Antibody edits against a Janthinobacterium DUF4440 protein

This site on the DUF4440 domain-containing protein from Janthinobacterium posed a mixed chemical problem: an antibody Fv had to accommodate acidic and basic side chains, greasy patches and exposed backbone, spread over helices, strands and loops. Nothing was measured; all structures and outcomes came from a prediction model.

Target sequence: MWKSVSARSCLAAASLAALAACSTSNETAHQQSFSKAPEQLKKQIEHMDEALFGAFNACDVAAFTNYLTPDVEFYHDEGGLMLSADSQAEGLKMRCAEQSKNGELRRELVKASLEVHPIKNYGAVEIGTHNFYRTLPGKPEKLTTVAKFMHIWQQDGKQWRVSRIISYAHSAPN

Starting Fv: VH: QVQLQESGPGLVKPSETLSLTCTVSGSSINIGSIHWVRQPPGKGLEGLGVISSDDMIFYNSALMSRVTISKDNSKSQVSLKMSSLTAADTAVYYCARKYGFRGMDVWGQGTTVTVSS VL: DIQMTQSPSSLSASLGDRVTISCSASQGVQVQLNWYQQKPDGTVKLLIYYISKLYSGVPSRFSGSGSGTDYTLTISSLQPEDIATYYCQQDLFWRATFGGGTKLEIK

Co-folded model of the target and the binder:
Amino acid sequence: MWKSVSARSCLAAASLAALAACSTSNETAHQQSFSKAPEQLKKQIEHMDEALFGAFNACDVAAFTNYLTPDVEFYHDEGGLMLSADSQAEGLKMRCAEQSKNGELRRELVKASLEVHPIKNYGAVEIGTHNFYRTLPGKPEKLTTVAKFMHIWQQDGKQWRVSRIISYAHSAPN
Amino acid sequence: QVQLQESGPGLVKPSETLSLTCTVSGSSINIGSIHWVRQPPGKGLEGLGVISSDDMIFYNSALMSRVTISKDNSKSQVSLKMSSLTAADTAVYYCARKYGFRGMDVWGQGTTVTVSS
Amino acid sequence: DIQMTQSPSSLSASLGDRVTISCSASQGVQVQLNWYQQKPDGTVKLLIYYISKLYSGVPSRFSGSGSGTDYTLTISSLQPEDIATYYCQQDLFWRATFGGGTKLEIK
């Protein structure tokens, strides 16, 4: 259920001037920390990735959906294009309803592979490799898939939401 | 040239379990997703389920209780098992590959399965 | 699962005719709408994917259109080799569902 768009646009647009004023009050400290801004951004995005996929792994559809923009696009090298957060929520709900038969699916970020870069006046791009583990009923967890991914994160005030999901180059773990 | 070949028994008895395999050649089994599709005599195509390159499995909801799809990477095979067979399960069974953003672009020839006592 | 309804179920047409086949989905399928040709011998081939994109080697007389829940396959000038059954199909949530098929015959 995606409802934060109207509240976000209602709040953020009017008070962005106040945020700009706060930014200017820290200008010298920010220039000194620009060599550190890439690391702080990377830690922020790593935290958001953990939150998003923590919700995915826990089958928490509402929390998962809250980390997506309403118009998110998902590009999957096998599944094709899926538009909207509502479709993402429906797809996750379906997968999670089948867990007793299909087993549990767990996504893991390969932290050493993570790259994060700012997108001026928008947010950030996150690039990396992720692993998928499957736990069939009565069986130990097994690494089944390694894939590459890219996320486009939109920043709206203090909120971060993914607006584009790309998952590709899926292969066996060898 | 990617090729898909279905194999399994042509005749099975009611109440038993159907076991079919789809062998993939000319490409890695993990490039694209593999669908199972059947066609009863004189009727249309019916999707049974799919296994993705990352081993996600999605089933036809009406058949989910009776159908199991699995993959054996070492043999380049995708398997279909269907339990509690009835005469209504008589059909030609196909496997098909969907690659990237396309539809099912490679189909097997199909294998005919008759459910009869 | 998303239901796909095709019409007509069968169709007779003369060589050179413009043929139109309709497909309706029980809910929007976005861009995940494909068309297949099944020859009388059972061979199935992809014709069109993503609503309107011709698969490699498919003659330009085939075209697809539509959006939301309503889609159309058109053959601009019917040829003898077009005798087949045509199916629409969606897989928005990975689960492929097909229309009931349209059997096309030459008068």

HC and LC mark the antibody's heavy and light chains, each numbered sequentially. Every round began from the current lead, initially the starting Fv.

Round 1 put lysine in place of HC Tyr99, which grazed target Asp77, and tyrosine in place of LC Val31, which rested on target Leu81. The pair greatly weakened predicted affinity. No reliable pose emerged, and the edits were dropped. Tyrosine may have been too bulky beside Leu81, though the lysine could equally have been responsible.

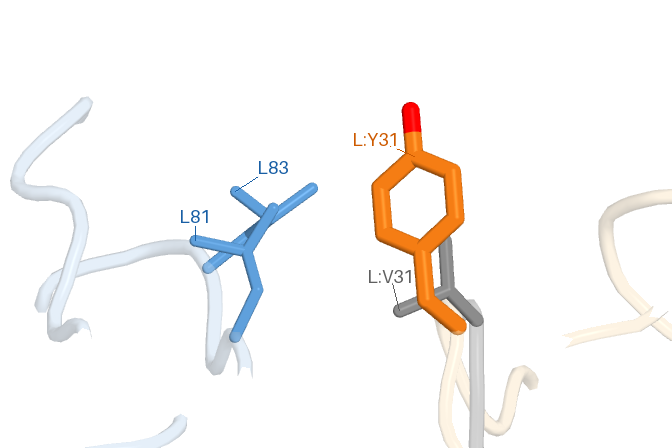
Tyrosine in place of LC Val31 near target Leu81 and Leu83, with the old side chain gray, the new one orange and target residues blue. Here and below, any dashes link polar atoms that lie close in one sampled model; only those that persist from model to model count as bonds in the text.

Round 2 tried threonine in place of HC Ser53, glutamate in place of HC Asp54, tryptophan in place of HC Phe58 and isoleucine in place of LC Leu92. Ser53 hydrogen-bonded to target Glu78; Asp54 lay near that same acid, against target Thr145 and His170. Phe58 and Leu92 only brushed target Glu98 and Met82, respectively. By the model's reckoning, the variant bound far more weakly than the current lead. It had no dependable pose and was discarded. Three enlarged side chains may have crowded one HC loop.

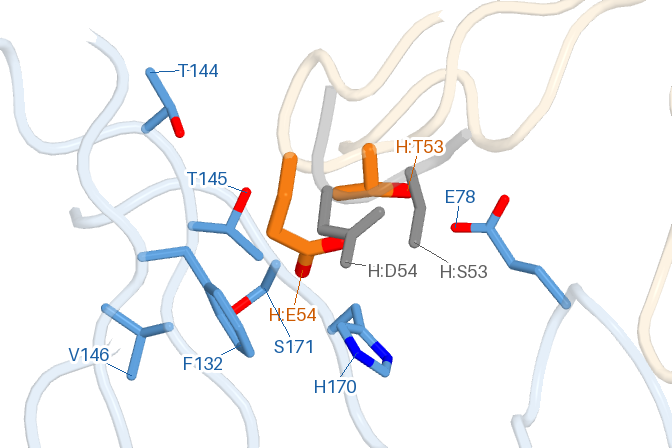
Threonine at HC 53 and glutamate at HC 54, overlaid on the earlier pose near target Glu78, Thr145 and His170.

Round 3 tested serine alone in place of HC Asp54, the acid neighboring target Glu78. The model said this strengthened the interface, and it became the current lead. Serine kept the backbone hydrogen bond and packing with target Thr145 but gave up His170. Removing the repulsion between two carboxylates was the likely benefit.

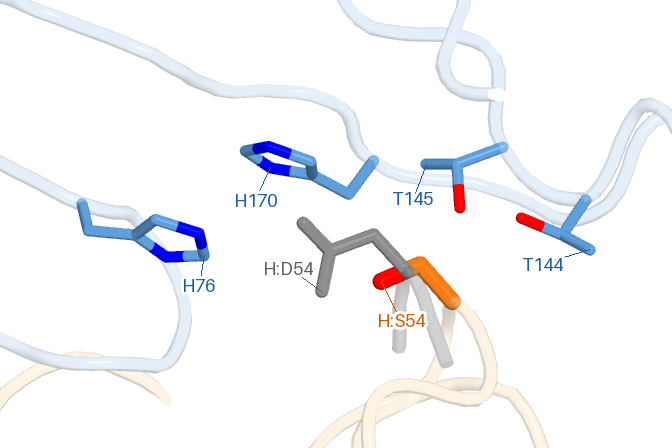
Serine in place of HC Asp54, with target His76, Thr144, Thr145 and His170.

Round 4 put methionine in place of both LC Val31, on target Leu81, and LC Phe93, which lay across target Met82, Ser87, Glu90, Gly91 and Met94. With these edits, predicted binding came out far weaker, and neither was kept. The model could not place the antibody confidently. Flexible methionine may have been a poor substitute for a flat ring against this helix.

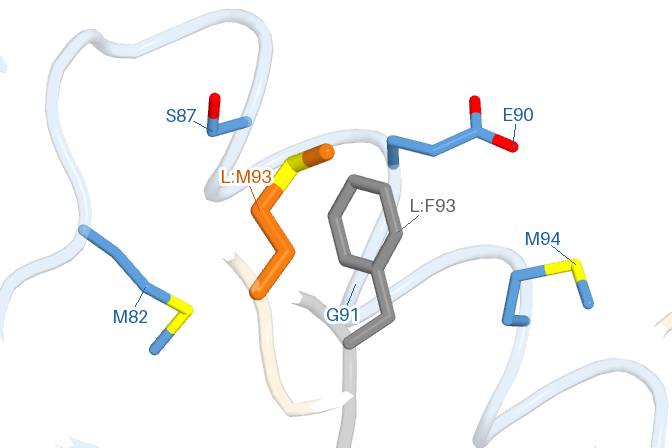
Methionine in place of LC Phe93, with target Met82, Ser87, Glu90, Gly91 and Met94.

Round 5 introduced serine in place of HC Tyr59, which leaned on target Lys101 and Asn102, and tyrosine in place of LC Arg95, which touched target Met94 and formed a salt bridge with Glu98. For this pair, computed binding was lower, so the current lead stood. Ser59 made a backbone hydrogen bond to Glu98 and Tyr95 still touched Met94, but the salt bridge disappeared, as did packing on Lys101. Those losses probably outweighed the new contacts.

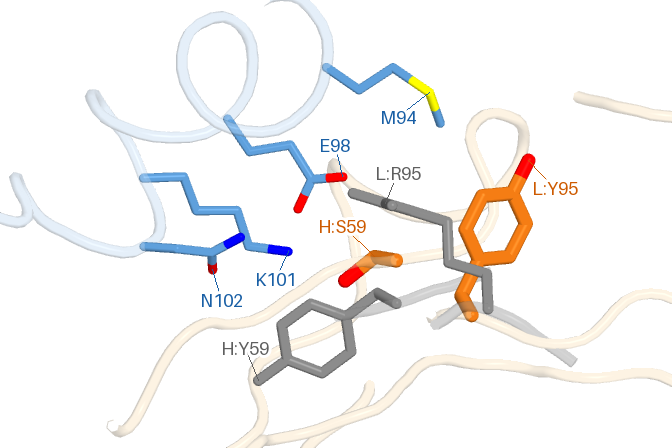
Serine at HC 59 and tyrosine at LC 95, with target Met94, Glu98, Lys101 and Asn102.

Round 6 combined glutamate in place of HC Asp55, isoleucine in place of HC Arg102, arginine in place of LC Gln32 and tyrosine in place of LC Phe93. Asp55 made a backbone hydrogen bond to target Arg134, Arg102 had no lasting contact, Gln32 bonded to the backbone of target Gly79 and Leu81, and Phe93 covered the patch around target Met94. The set improved predicted affinity, and all four were carried forward. Their contacts were essentially unchanged, while HC Gly100 gained a backbone bond to target Glu78 and HC Phe101 reached target Leu81. The contacts did not single out a cause.

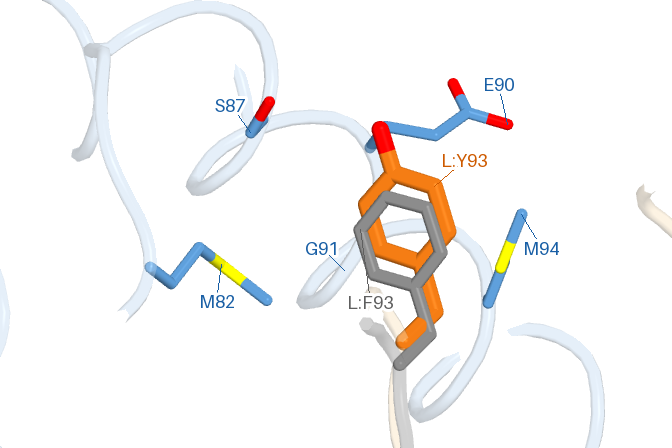
Tyrosine in place of LC Phe93, with target Met82, Ser87, Glu90, Gly91 and Met94.

Round 7 placed aspartate in place of HC Ile31 and alanine in place of HC Ser33, neither then in steady contact with the target. The model reckoned this variant a stronger binder, and it became the current lead. Asp31 stayed clear, while Ala33 nestled against target Glu78 and bonded to it through its backbone. LC Tyr93 gained a hydrogen bond to target Ser87, and HC Gly100 lost its bond to Glu78. A closer fit around that glutamate may have helped.

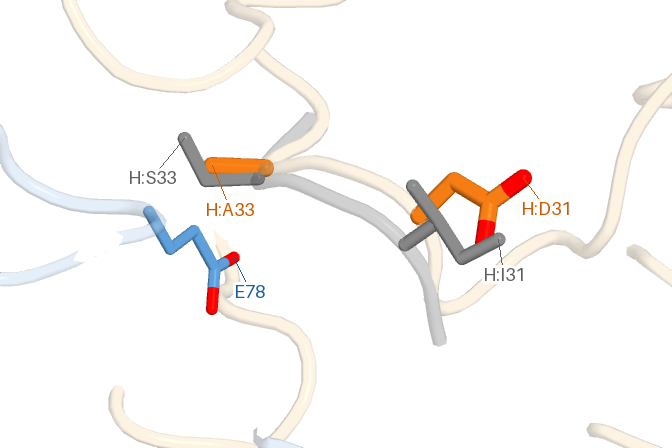
Aspartate at HC 31 and alanine at HC 33, with target Glu78.

Round 8 tried lysine in place of HC Ile57, whose backbone bonded to target Asn102, and tyrosine in place of LC Gln30, which hydrogen-bonded to target Ser87 and the Leu83 backbone. The model said the interface weakened drastically. With no trustworthy pose, the pair was dropped. Tyrosine perhaps could not reproduce the amide's bonds, or lysine was repelled by target Lys101.

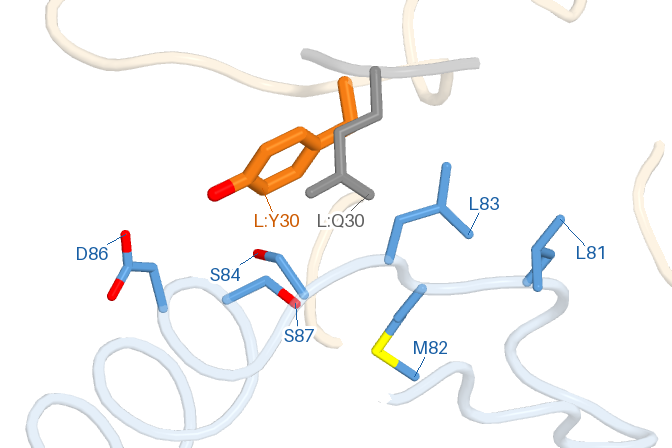
Tyrosine in place of LC Gln30, with target Leu83, Ser84 and Ser87.

Round 9 used glutamine in place of HC Ser54, beside target Thr144 and Thr145, and serine in place of LC Tyr93, on the target helix bearing Ser87 and Met94. Predicted binding came out far weaker than for the current lead, which was retained. The pose became uncertain. Serine removed a broad packing surface, and glutamine, like glutamate earlier, may have been too long for position 54.

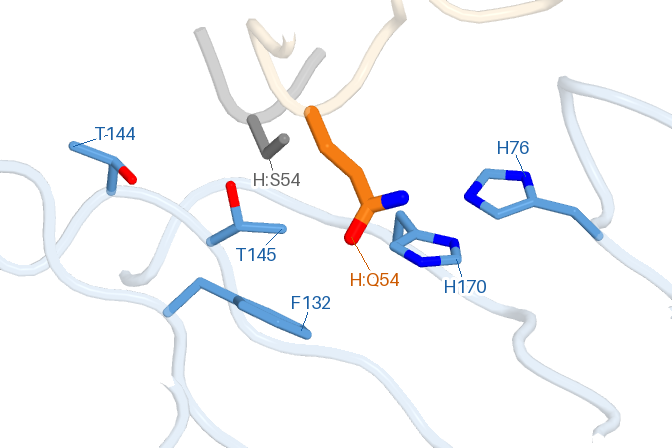
Glutamine in place of HC Ser54, with target Thr144, Thr145 and His170.

Round 10 put tryptophan in place of HC Asn30, which just reached target Ala172, and methionine in place of LC Tyr50, which touched target Leu81 and bonded to its backbone. For this variant, computed binding was higher, making it the current lead. Trp30 spread across target Thr145, His170, Ser171 and Ala172, whereas Met50 made no persistent contact. The large indole probably added enough buried surface to offset the lost tyrosine.

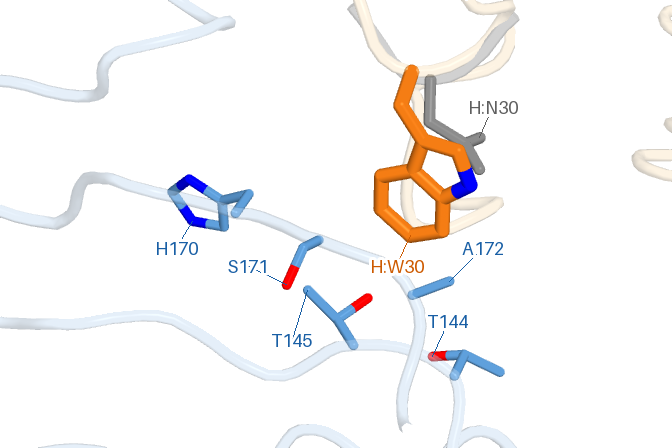
Tryptophan in place of HC Asn30, with target Thr145, His170, Ser171 and Ala172.

Round 11 tested glycine in place of HC Trp30, on the target's His170 patch, and leucine in place of HC Phe101, which covered target Tyr75, Gly80 and Leu81. The pair sharply reduced predicted affinity and was rejected. Gly30 lost the patch entirely and Leu101 reached only Gly80. New hydrogen bonds from HC Ser52 and Ser54 to target Glu78 apparently could not replace two aromatic surfaces.

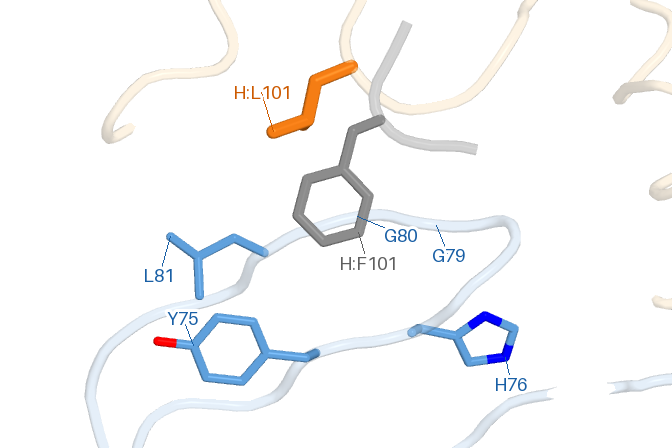
Leucine in place of HC Phe101, with target Tyr75, Gly80 and Leu81.

Round 12 introduced threonine in place of HC Ile57, bonded through its backbone to target Asn102, and glutamate in place of HC Tyr59, against target Lys101 and Asn102. By the model's reckoning, the variant bound about as well as the current lead, which stayed. Both new side chains hydrogen-bonded to Asn102, and Glu59 formed a salt bridge with Lys101 but approached target Glu98. Repulsion and lost ring packing may have cancelled the polar gains.

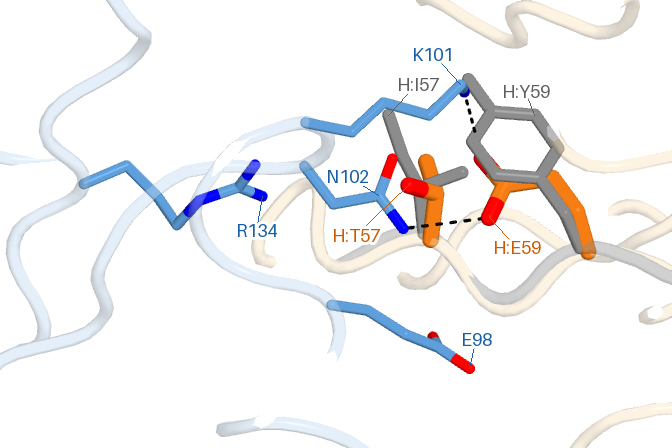
Threonine at HC 57 and glutamate at HC 59, with target Glu98, Lys101 and Asn102.

Round 13 put lysine in place of HC Tyr59, beside target Lys101, and arginine in place of HC Phe101, on target Tyr75, Gly80 and Leu81. The model said these edits severely weakened the interface, and they were discarded. No convincing pose remained. Positive charge plausibly suited neither a lysine neighbor nor a largely nonpolar patch.

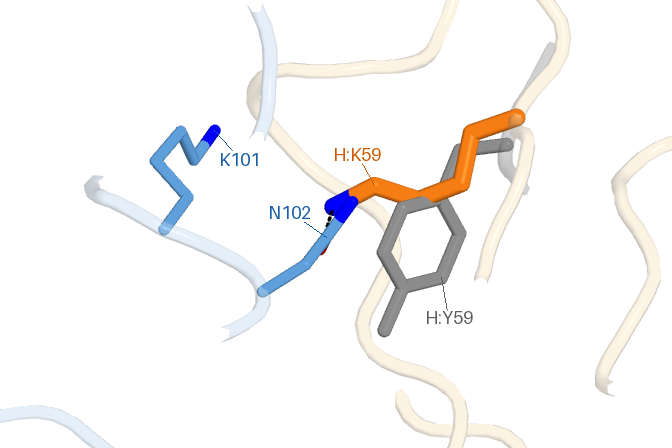
Lysine in place of HC Tyr59, with target Lys101 and Asn102.

Round 14 combined asparagine in place of HC Tyr59, proline in place of LC Val31, isoleucine in place of LC Tyr93 and glutamate in place of LC Arg95. The old residues met target Lys101 and Asn102, Leu81, the Met94 patch and Glu98, respectively. Predicted binding came out far weaker, and none was kept. The pose was unreliable; facing Glu98 with another acid and removing the ring at 93 were both plausible causes.

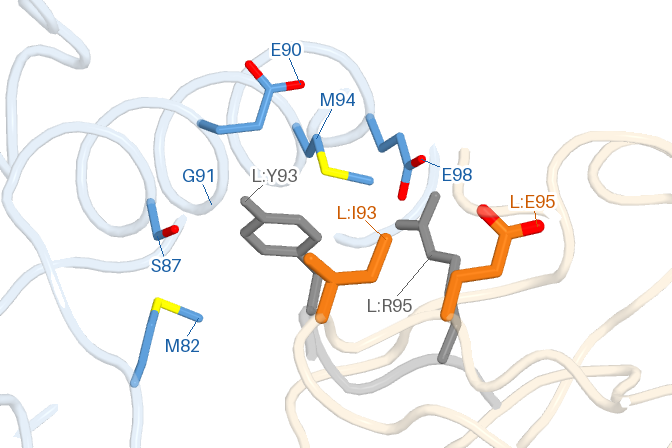
Isoleucine at LC 93 and glutamate at LC 95, overlaid on the earlier pose near target Met82, Met94 and Glu98.

Round 15 tried glycine in place of HC Trp30, on the target's His170 patch, and tyrosine in place of HC Ser53, hydrogen-bonded to target Glu78. For this pair, computed binding was lower, and the current lead held. Tyr53 kept the backbone bond to Glu78 but lost the side-chain one, and reached target Ser171 and Ala172. It seemingly recovered only part of what tryptophan had supplied.

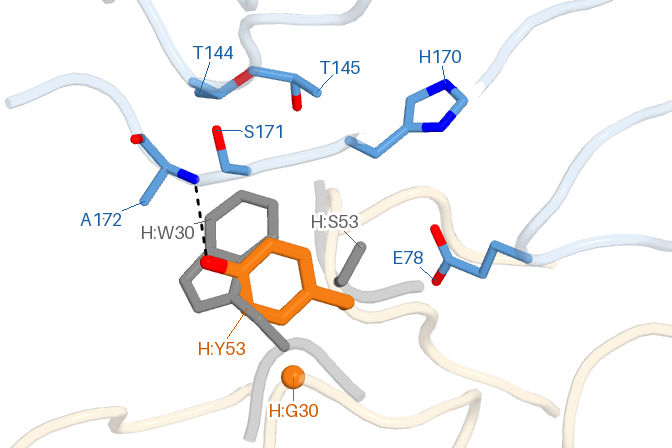
Glycine at HC 30 and tyrosine at HC 53, with target Glu78, His170, Ser171 and Ala172.

The best design was the round 10 variant, predicted to bind far better than the start, with a confidently modelled interface. It carried HC Trp30, Asp31, Ala33, Ser54, Glu55 and Ile102, and LC Arg32, Met50 and Tyr93.

Final Fv: VH: QVQLQESGPGLVKPSETLSLTCTVSGSSIWDGAIHWVRQPPGKGLEGLGVISSSEMIFYNSALMSRVTISKDNSKSQVSLKMSSLTAADTAVYYCARKYGFIGMDVWGQGTTVTVSS VL: DIQMTQSPSSLSASLGDRVTISCSASQGVQVRLNWYQQKPDGTVKLLIYMISKLYSGVPSRFSGSGSGTDYTLTISSLQPEDIATYYCQQDLYWRATFGGGTKLEIK

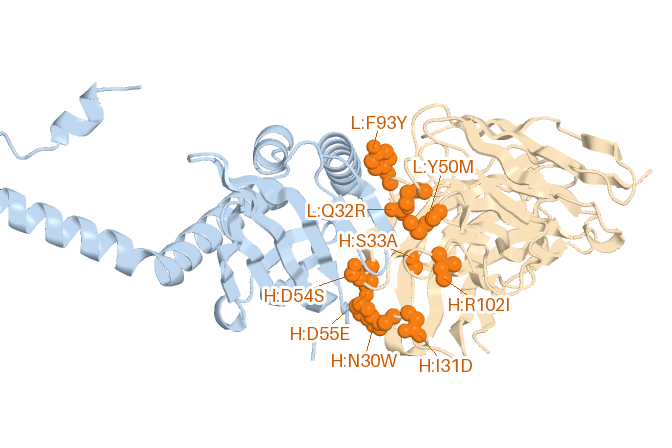
The final complex, with the target pale blue, the antibody pale orange and side chains differing from the start as orange spheres.

The predictions favored three aromatic anchors: tryptophan at HC 30 on the target's His170 patch, phenylalanine at HC 101 over target Tyr75, Gly80 and Leu81, and tyrosine or phenylalanine at LC 93 against target Met82 and the adjacent helix. Around target Glu78 they favored small, uncharged residues at HC 33, 53 and 54. LC Arg95 paired with target Glu98 and HC Glu55 with target Arg134, while LC Gln30 and Arg32 bonded to exposed target backbone and LC Val31 fitted against target Leu81. HC 59 accepted tyrosine, or glutamate alongside Thr57.

The predictions disfavored shrinking the anchors, lengthening HC 54, replacing LC Val31, and placing like charges near target Glu78, Glu98 or Lys101. Only serine at HC 54 was tested alone, so the other preferences remained inferences from combined edits.